# A helical minibinder against an S4 domain protein

The starting design was a 64-residue minibinder that laid two helices against its target, an RNA-binding S4 domain-containing protein from Bacteroidota.

Target sequence: MAENVRVDKWLWAVRIYKTRSQATDACRKGHISIGDLPVKPSRIVHAGETVKVRKDQVVRSFKVVKLAEKRMSAKFVLDFLEDVTPPEEREIIEMQKNMRWITREKGTGRPTKKDRRDLDEFFDF

Starting binder sequence: GFEEFLEILRELKREYKATLRAKLKAVGGKDRAKAYRIAEEERRKYIIKLYKIQKAYKKQQANQ

Folding the sequences together gives this model.
Amino acid sequence: MAENVRVDKWLWAVRIYKTRSQATDACRKGHISIGDLPVKPSRIVHAGETVKVRKDQVVRSFKVVKLAEKRMSAKFVLDFLEDVTPPEEREIIEMQKNMRWITREKGTGRPTKKDRRDLDEFFDF
Amino acid sequence: GFEEFLEILRELKREYKATLRAKLKAVGGKDRAKAYRIAEEERRKYIIKLYKIQKAYKKQQANQ
Repeated sequence: MAENVRVDKWLWAVRIYKTRSQATDACRKGHISIGDLPVKPSRIVHAGETVKVRKDQVVRSFKVVKLAEKRMSAKFVLDFLEDVTPPEEREIIEMQKNMRWITREKGTGRPTKKDRRDLDEFFDF
Repeated sequence: GFEEFLEILRELKREYKATLRAKLKAVGGKDRAKAYRIAEEERRKYIIKLYKIQKAYKKQQANQ
């Protein structure tokens, strides 16, 4: 049983990040928090704690069910974490899934690169 | 139109930043956890308004 698992390693192990490097960088950028405080990549995680992950412009919350030191197959991930993302953020996640490109006017076709750049500034959160 | 839509979003973002700045100032520098919770709540409020405005604009476009 894993006793001293770093948060960055756990995030990688349960497949929240594709690589250890990405998980470590997320911690360094302050995108990972426990107890409403950002954590260093070396922070040891414990079962029962809730890890908040800012990724892909949304914040998901995962309760640590089991510790893991090795990256697992996707089919086992739900044995190790529980998605406890609050309803308010789930609403945002659903809105993001349904977002479509906006054109300037009806029938004008695709937005330009400028239009996309102008819009992106509002969604950079 | 599209330019009016962008101006509404600019005003929304200005309001969001101003509100967040004021609330963080009121907390001060000593309670980092409270500051993070406030920032998270204000971010959610901003994003929900942003998507609702975008949804309304898309609906207006579809009805024309």

All structures here were modeled, so every effect on binding is a prediction rather than a measurement.

The binder's first helix rested mainly on target Leu119 and Phe122. Its second helix ran from the target loop at Asp36 to Pro38, past Glu89, and along a largely nonpolar stretch formed by target Ile92, Met95, Met99 and Ile102. Each mutant was made from, and compared with, the best design up to that point, called the parent sequence.

## The middle of the second helix and its neighbors

The first mutant changed binder tyrosine 51 to valine, and the prediction was reduced binding. The tyrosine had lain against target Met95, Gln96, Met99 and Phe123, whereas the mutant could not be placed reliably. Valine was probably too short to span that surface.

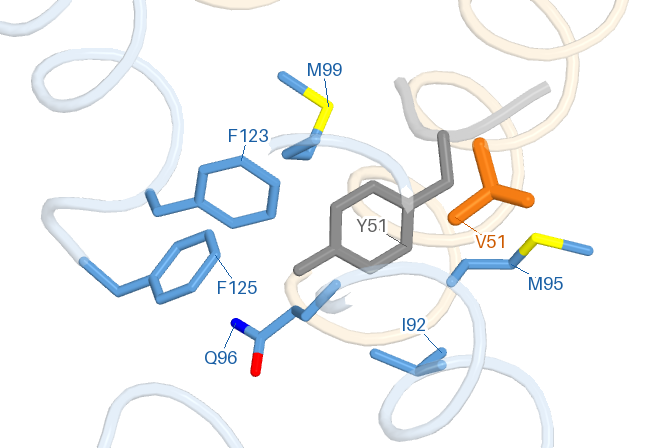
Tyrosine 51 to valine near target Met95, Gln96, Met99 and Phe123, with the old side chain gray, the new one orange and target residues blue. Throughout, dashed lines are the polar contacts of just the one model drawn; a bond that most other predictions lack is treated as absent in the text.

With lysine 13 to asparagine and tyrosine 46 to leucine, predicted binding weakened sharply. Binder Lys13 had touched target Phe122 and hydrogen-bonded to the backbone of Glu121, while binder Tyr46 had bonded to the backbone of Phe122. No dependable pose emerged. Disturbing both contacts may have released this end of the target, but the effects of the two changes could not be separated.

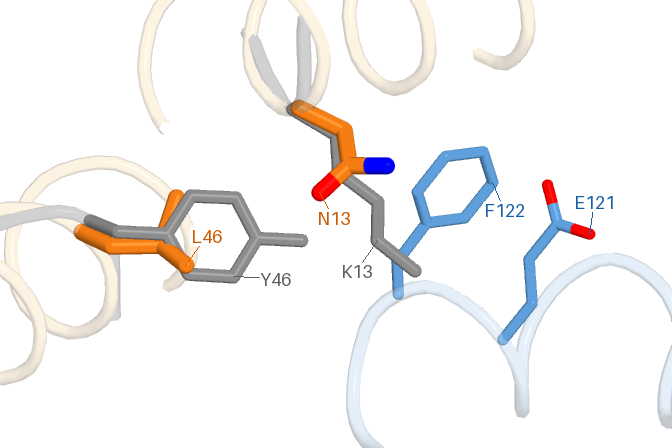
Lysine 13 to asparagine and tyrosine 46 to leucine, laid onto the parent's pose beside target Glu121 and Phe122.

The mutant carrying arginine 44 to tryptophan was predicted to have lower affinity. The arginine had rested on target Ile92, and the model found no convincing placement after the change. With target Glu88 and Glu89 nearby, a flexible, positive side chain plausibly suited the site better than a bulky neutral ring.

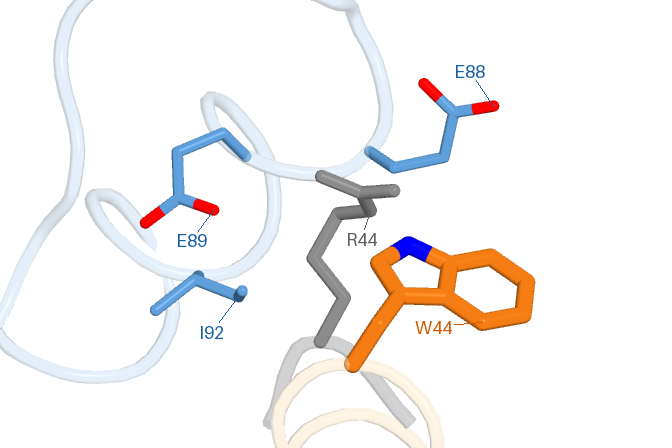
Arginine 44 to tryptophan beside target Glu88, Glu89 and Ile92.

## The C-terminal turns of the second helix

For glutamine 54 to methionine, computed affinity went up. The glutamine had touched target Met99 and Ile102; the methionine kept Met99 and reached Phe123. Replacing a polar amide with a pliable nonpolar chain likely suited these oily neighbors. Although binder Arg43 lost contact with target Phe125, this mutant became the parent sequence.

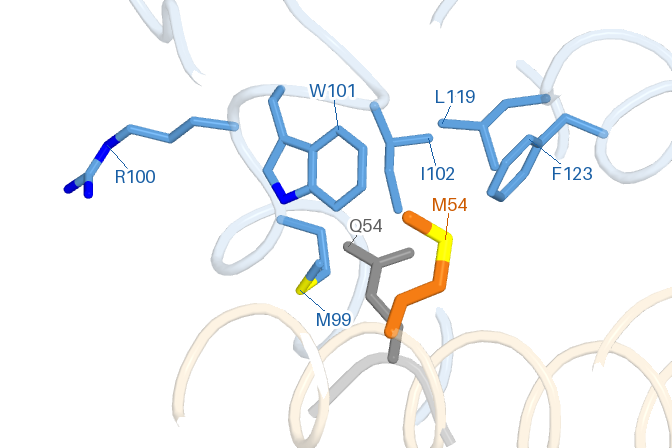
Glutamine 54 to methionine among target Met99, Ile102, Leu119 and Phe123.

After tyrosine 57 to phenylalanine, the binder was expected to hold on about as tightly as the parent sequence. Tyr57 had contacted the target in the starting design, but had no lasting partner in the Met54 parent, and phenylalanine found none either. The hydroxyl apparently contributed little, and the change was not kept.

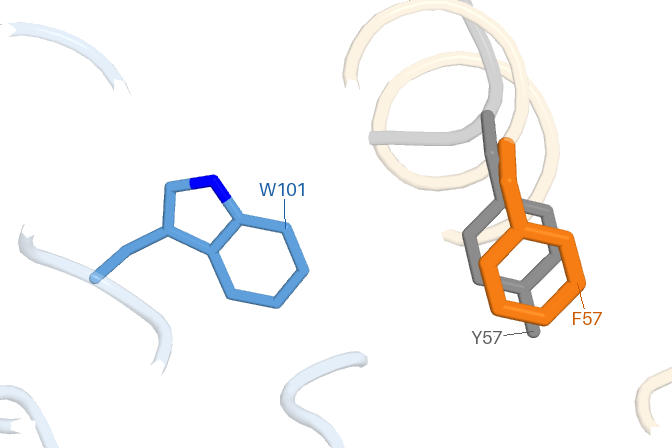
Tyrosine 57 to phenylalanine, shown with target Trp101.

Introducing lysine 58 to phenylalanine and lysine 59 to glutamate raised the predicted affinity. Lys58 had only grazed target Asn98 and Met99, whereas the new ring settled against target Pro111 and Leu119. Binder Arg43 also regained target Phe125. Position 59 had no steady partner before or after, which made the ring the likelier cause, though this pair alone could not establish that. Both changes entered the parent sequence.

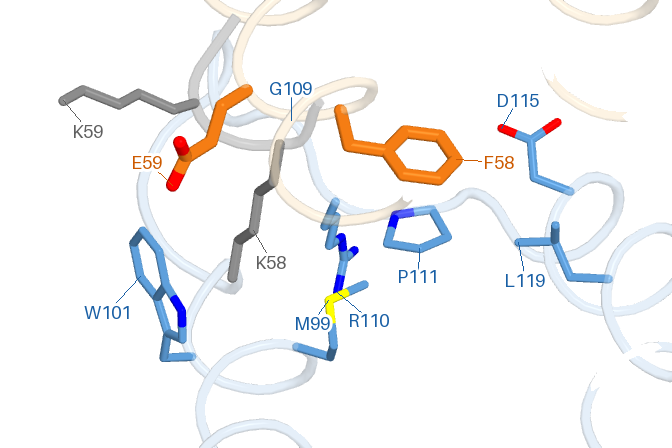
Lysine 58 to phenylalanine and lysine 59 to glutamate, with target Met99, Pro111 and Leu119.

## Along the binding face of the second helix

The next mutant changed tyrosine 46 to serine, with essentially no predicted effect on binding. Serine lost the hydrogen bond to the backbone of target Phe122 but still touched Phe125. Binder Lys13 and Tyr16 also gained contact with Phe125, and Lys13 bonded to the backbone of target Asp124, perhaps compensating. The tyrosine thus seemed dispensable here, although the parent sequence retained it.

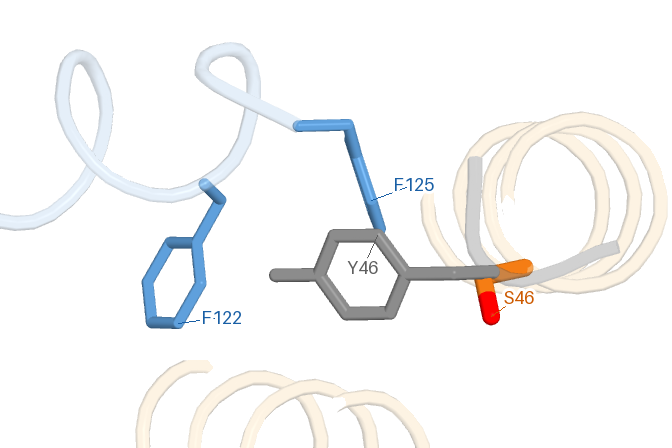
Tyrosine 46 to serine beside target Phe122 and Phe125.

With arginine 44, methionine 54 and glutamate 59 each changed to alanine, modeled binding weakened. Ala44 still touched target Glu88 but lost the packing against Ile92 and the salt bridge to Glu89. Met54 had been lying against target Leu119 and Phe123, while Ala54 scarcely reached the surface. Position 59 remained unengaged, so the cost probably came from shortening one or both of the other side chains.

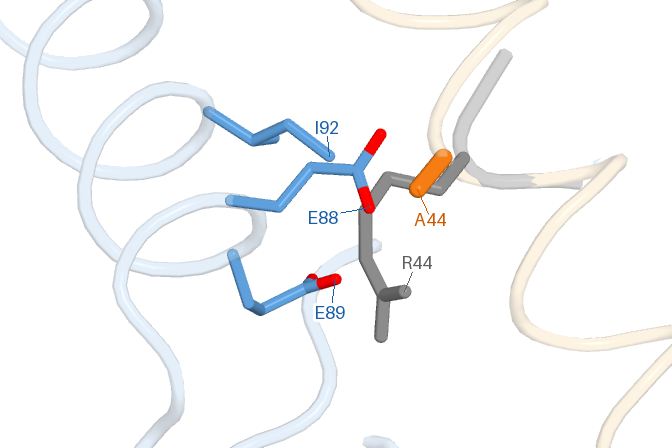
Arginine 44 to alanine beside target Glu88, Glu89 and Ile92.

The mutant combining arginine 32 to leucine, glutamate 40 to arginine and tyrosine 51 to asparagine was predicted to have far lower affinity. In the parent sequence, Arg32 had touched target Leu37, Glu40 had paired with target Lys52, and Tyr51 had covered the patch around target Met95 and Met99. The mutant's position was too uncertain to interpret. Losing the ring and placing a positive charge near the target lysine were both plausible causes.

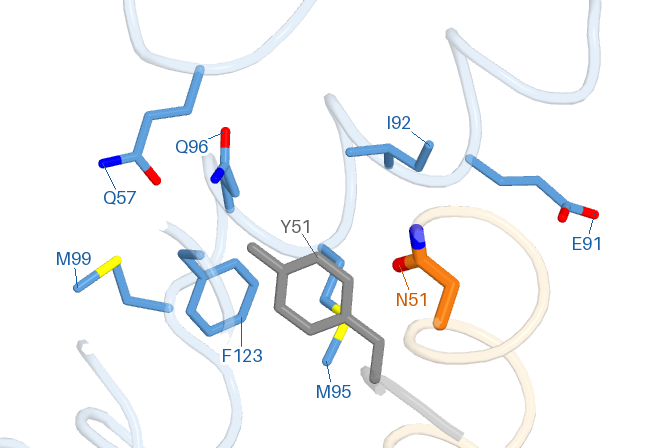
Tyrosine 51 to asparagine among target Met95, Gln96, Met99 and Phe123.

For tyrosine 16 to phenylalanine, arginine 44 to alanine and methionine 54 to alanine, computed affinity went down. Position 16 gave up only a glancing contact with target Phe125. Ala44 again lacked the salt bridge to target Glu89, and Ala54 touched target Met99 in place of Leu119 and Phe123. The repeated decline pointed toward the shared alanines, without showing which mattered more.

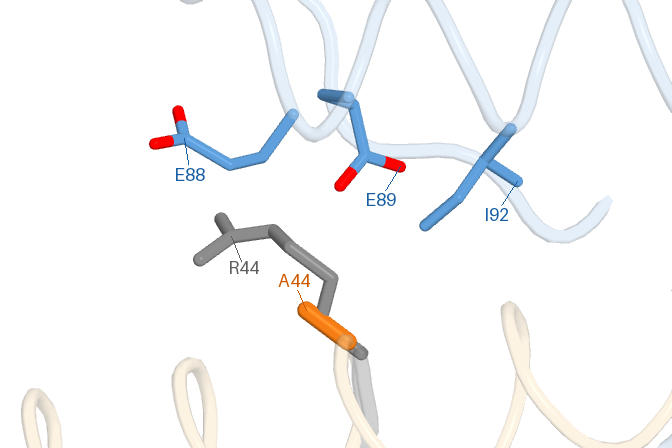
Arginine 44 to alanine in this combination, with target Glu88, Glu89 and Ile92.

After arginine 37 to methionine, arginine 44 to proline and phenylalanine 58 to leucine, the binder was expected to grip more loosely than the parent sequence. Met37 still touched target Asp36 but could not keep the salt bridge. Pro44 lost the bridge to target Glu89, and proline also tends to disrupt a helix because it lacks a backbone amide hydrogen. Leu58 met target Met99 and Ile102 instead of Pro111 and Leu119. Any of these could have contributed.

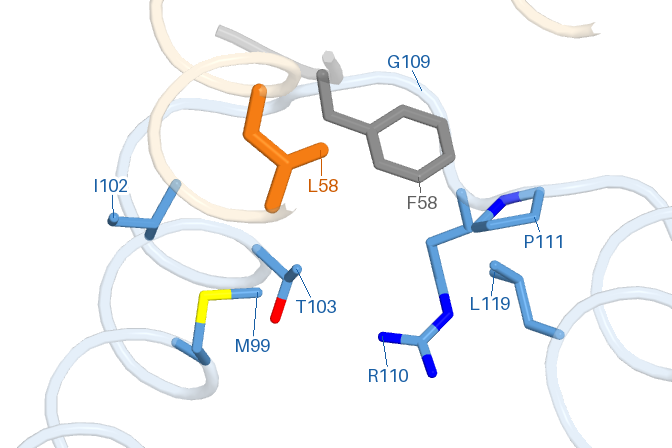
Phenylalanine 58 to leucine among target Met99, Ile102, Pro111 and Leu119.

## Both helices around target Phe122 and Phe123

Introducing leucine 6 to serine left the predicted affinity about the same. Leucine had leaned on target Asp118, while serine only brushed Phe122, and binder Phe2 picked up target Leu119. A nonpolar contact with a charged aspartate may have been worth little. The change was not carried forward.

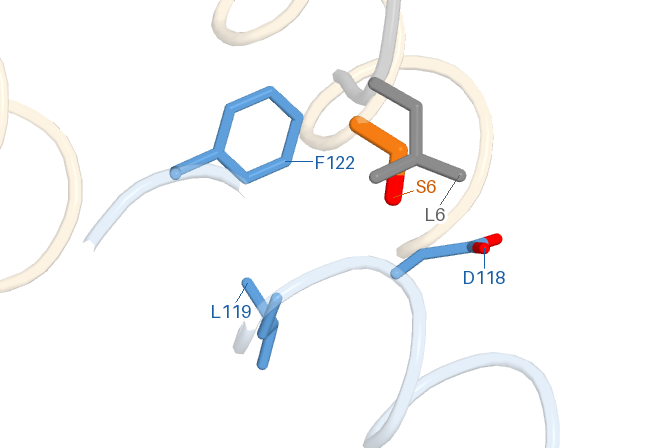
Leucine 6 to serine near target Asp118, Leu119 and Phe122.

Another mutant changed tyrosine 51 to glutamate, and the prediction was greatly reduced binding. Glutamate kept contact with target Met95 and Gln96, even hydrogen-bonding to the latter, but lost Met99 and Phe123. The new bond apparently could not repay the lost packing and the cost of a charge among nonpolar residues. As with valine and asparagine, the result was consistent with a need for a large ring here.

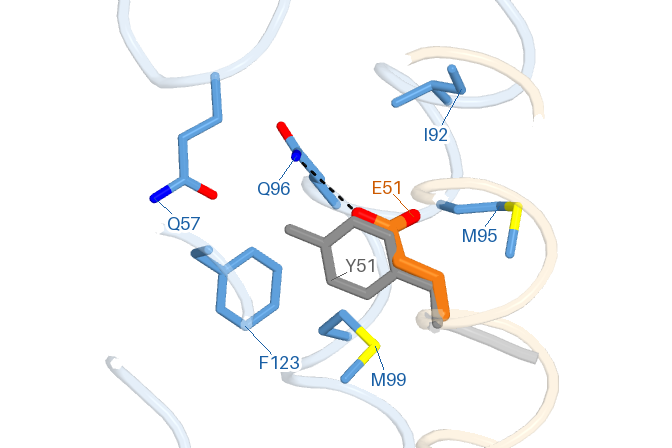
Tyrosine 51 to glutamate among target Met95, Gln96, Met99 and Phe123.

With leucine 9 to tyrosine and glutamate 40 to threonine, modeled binding fell steeply. Leu9 had sat against target Phe122, and Glu40 had formed a salt bridge with target Lys52 while lying near the like-charged Asp36. The larger tyrosine may have crowded Phe122, or threonine, a poor helix former, may have unsettled the second helix. Without a trustworthy pose, the cause stayed open.

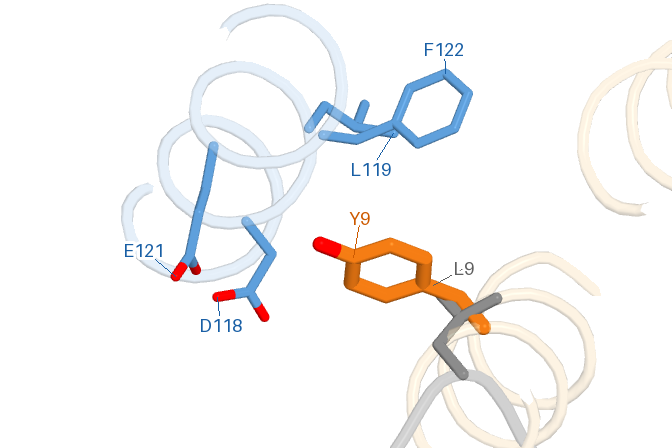
Leucine 9 to tyrosine near target Asp118, Leu119, Glu121 and Phe122.

## The helix end facing target Met99 and Ile102

The mutant carrying alanine 62 to glutamine was predicted to preserve affinity. Neither side chain made a persistent contact with the target, so the longer amide seemed to offer nothing this near the binder's end. Alanine stayed in the parent sequence.

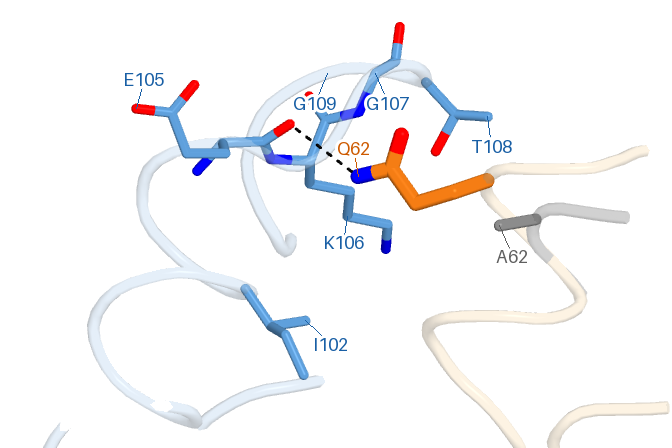
Alanine 62 to glutamine, shown with target Ile102 and Glu105 through Gly109.

For lysine 55 to isoleucine, computed affinity rose. Lysine had touched only target Met99, whereas isoleucine lay against Met95, Asn98, Met99 and Ile102. A branched hydrocarbon probably matched this mostly nonpolar surface better than a charged chain. Nearby contacts shifted too: binder Tyr51 gained target Ile92 as binder Arg44 lost it, and binder Phe58 gained target Met99. This mutant became the parent sequence.

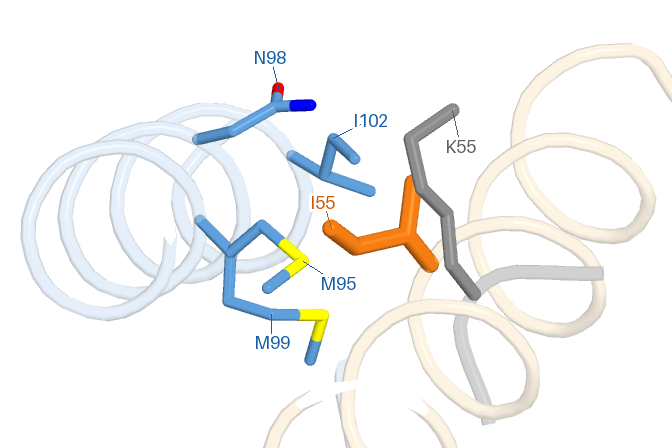
Lysine 55 to isoleucine against target Met95, Asn98, Met99 and Ile102.

After phenylalanine 58 to threonine, the binder was expected to hold the target less tightly than the parent sequence did. The ring had spanned target Met99, Pro111 and Leu119, but threonine merely skimmed Met99, Trp101 and Ile102. This single change supported a contribution from Phe58 itself, probably through its reach to Pro111 and Leu119, which leucine had also missed.

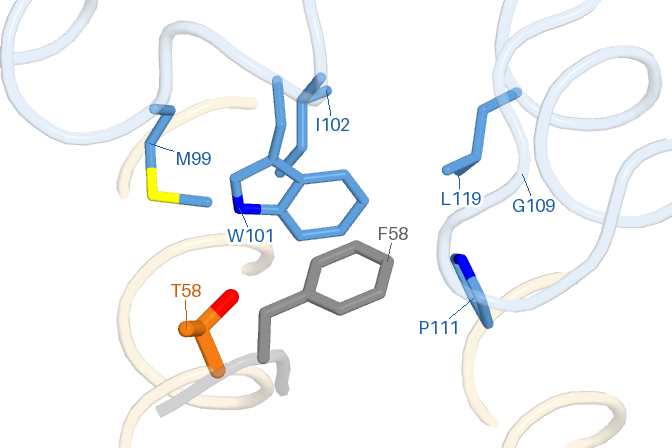
Phenylalanine 58 to threonine among target Met99, Ile102, Pro111 and Leu119.

## The central turns near target Ile92 and Asp124

Introducing glutamate 40 to aspartate, isoleucine 47 to leucine and leucine 50 to lysine raised the predicted affinity. Asp40 lost the salt bridge to target Lys52 and traded one like-charged target neighbor, Asp36, for another, Glu89. Leu47 kept target Ile92 and exchanged Phe125 for Gln57. Lys50 gave up target Phe123 but still lay against Phe122, adding a hydrogen bond to its backbone and a salt bridge to target Asp124. Meanwhile, binder Lys13 switched its salt bridge from target Asp124 to Glu121.

Lysine can pack with its hydrocarbon stem while its charged tip meets polar partners, which may have suited this border between aromatic and acidic residues. None of the three changes was tested alone, however, and all were kept together.

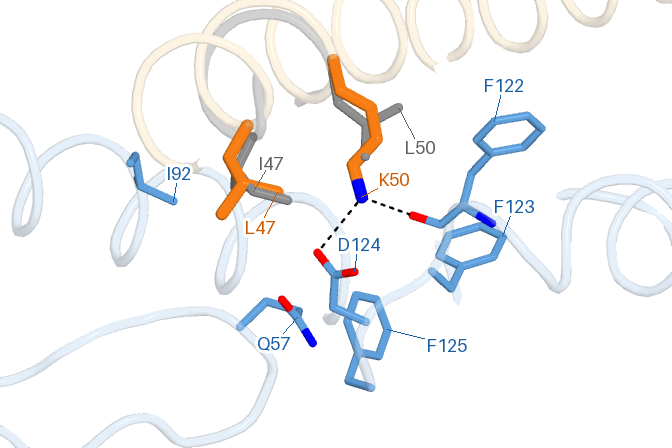
Isoleucine 47 to leucine and leucine 50 to lysine, with target Gln57, Ile92, Phe122 and Asp124.

## The interface as a whole

That mutant was the best of the series, with a confidently modeled interface and far better predicted binding than the starting design. It differed from the start by carrying Asp40, Leu47, Lys50, Met54, Ile55, Phe58 and Glu59.

Final binder sequence: GFEEFLEILRELKREYKATLRAKLKAVGGKDRAKAYRIADEERRKYLIKKYKIMIAYFEQQANQ

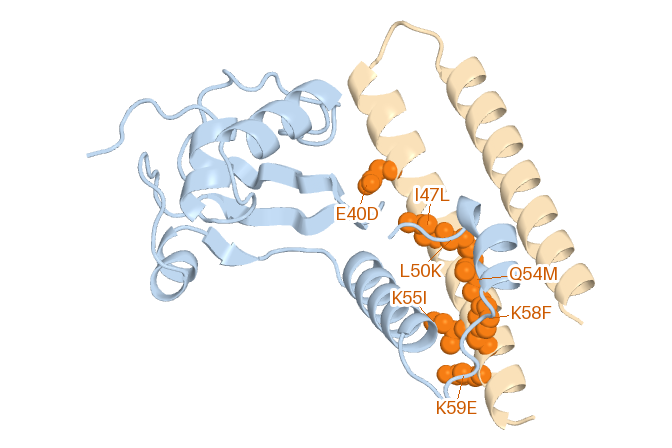
The final complex, with the target pale blue, the binder pale orange and the side chains that differ from the start as orange spheres.

The predictions favored a ridge of large, mostly nonpolar side chains on the binder's second helix: an aromatic Tyr51 over target Met95, Gln96 and Met99, a flexible Met54 against target Met99 and Phe123, a branched Ile55 beside the target methionines, and a Phe58 ring reaching target Pro111 and Leu119. Each had support from a single change.

Around that ridge, the favored design set positive side chains against target acids, with binder Lys13 at Glu121, Arg37 at Asp36, Arg43 and Arg44 at Glu89, and Lys50 at Asp124. It also kept binder Leu9 on target Phe122. The case for these was less direct, resting mostly on modeled contacts and combined changes. Binder positions 6, 46, 57 and 62 each tolerated the single change tried there.

The predictions argued against small or charged replacements for Tyr51, smaller or polar residues at 54 and 58, and giving up Arg44. Overall, they favored a binder that covered the target's methionine-rich surface with nonpolar bulk and met its acidic rim with long, positively charged side chains.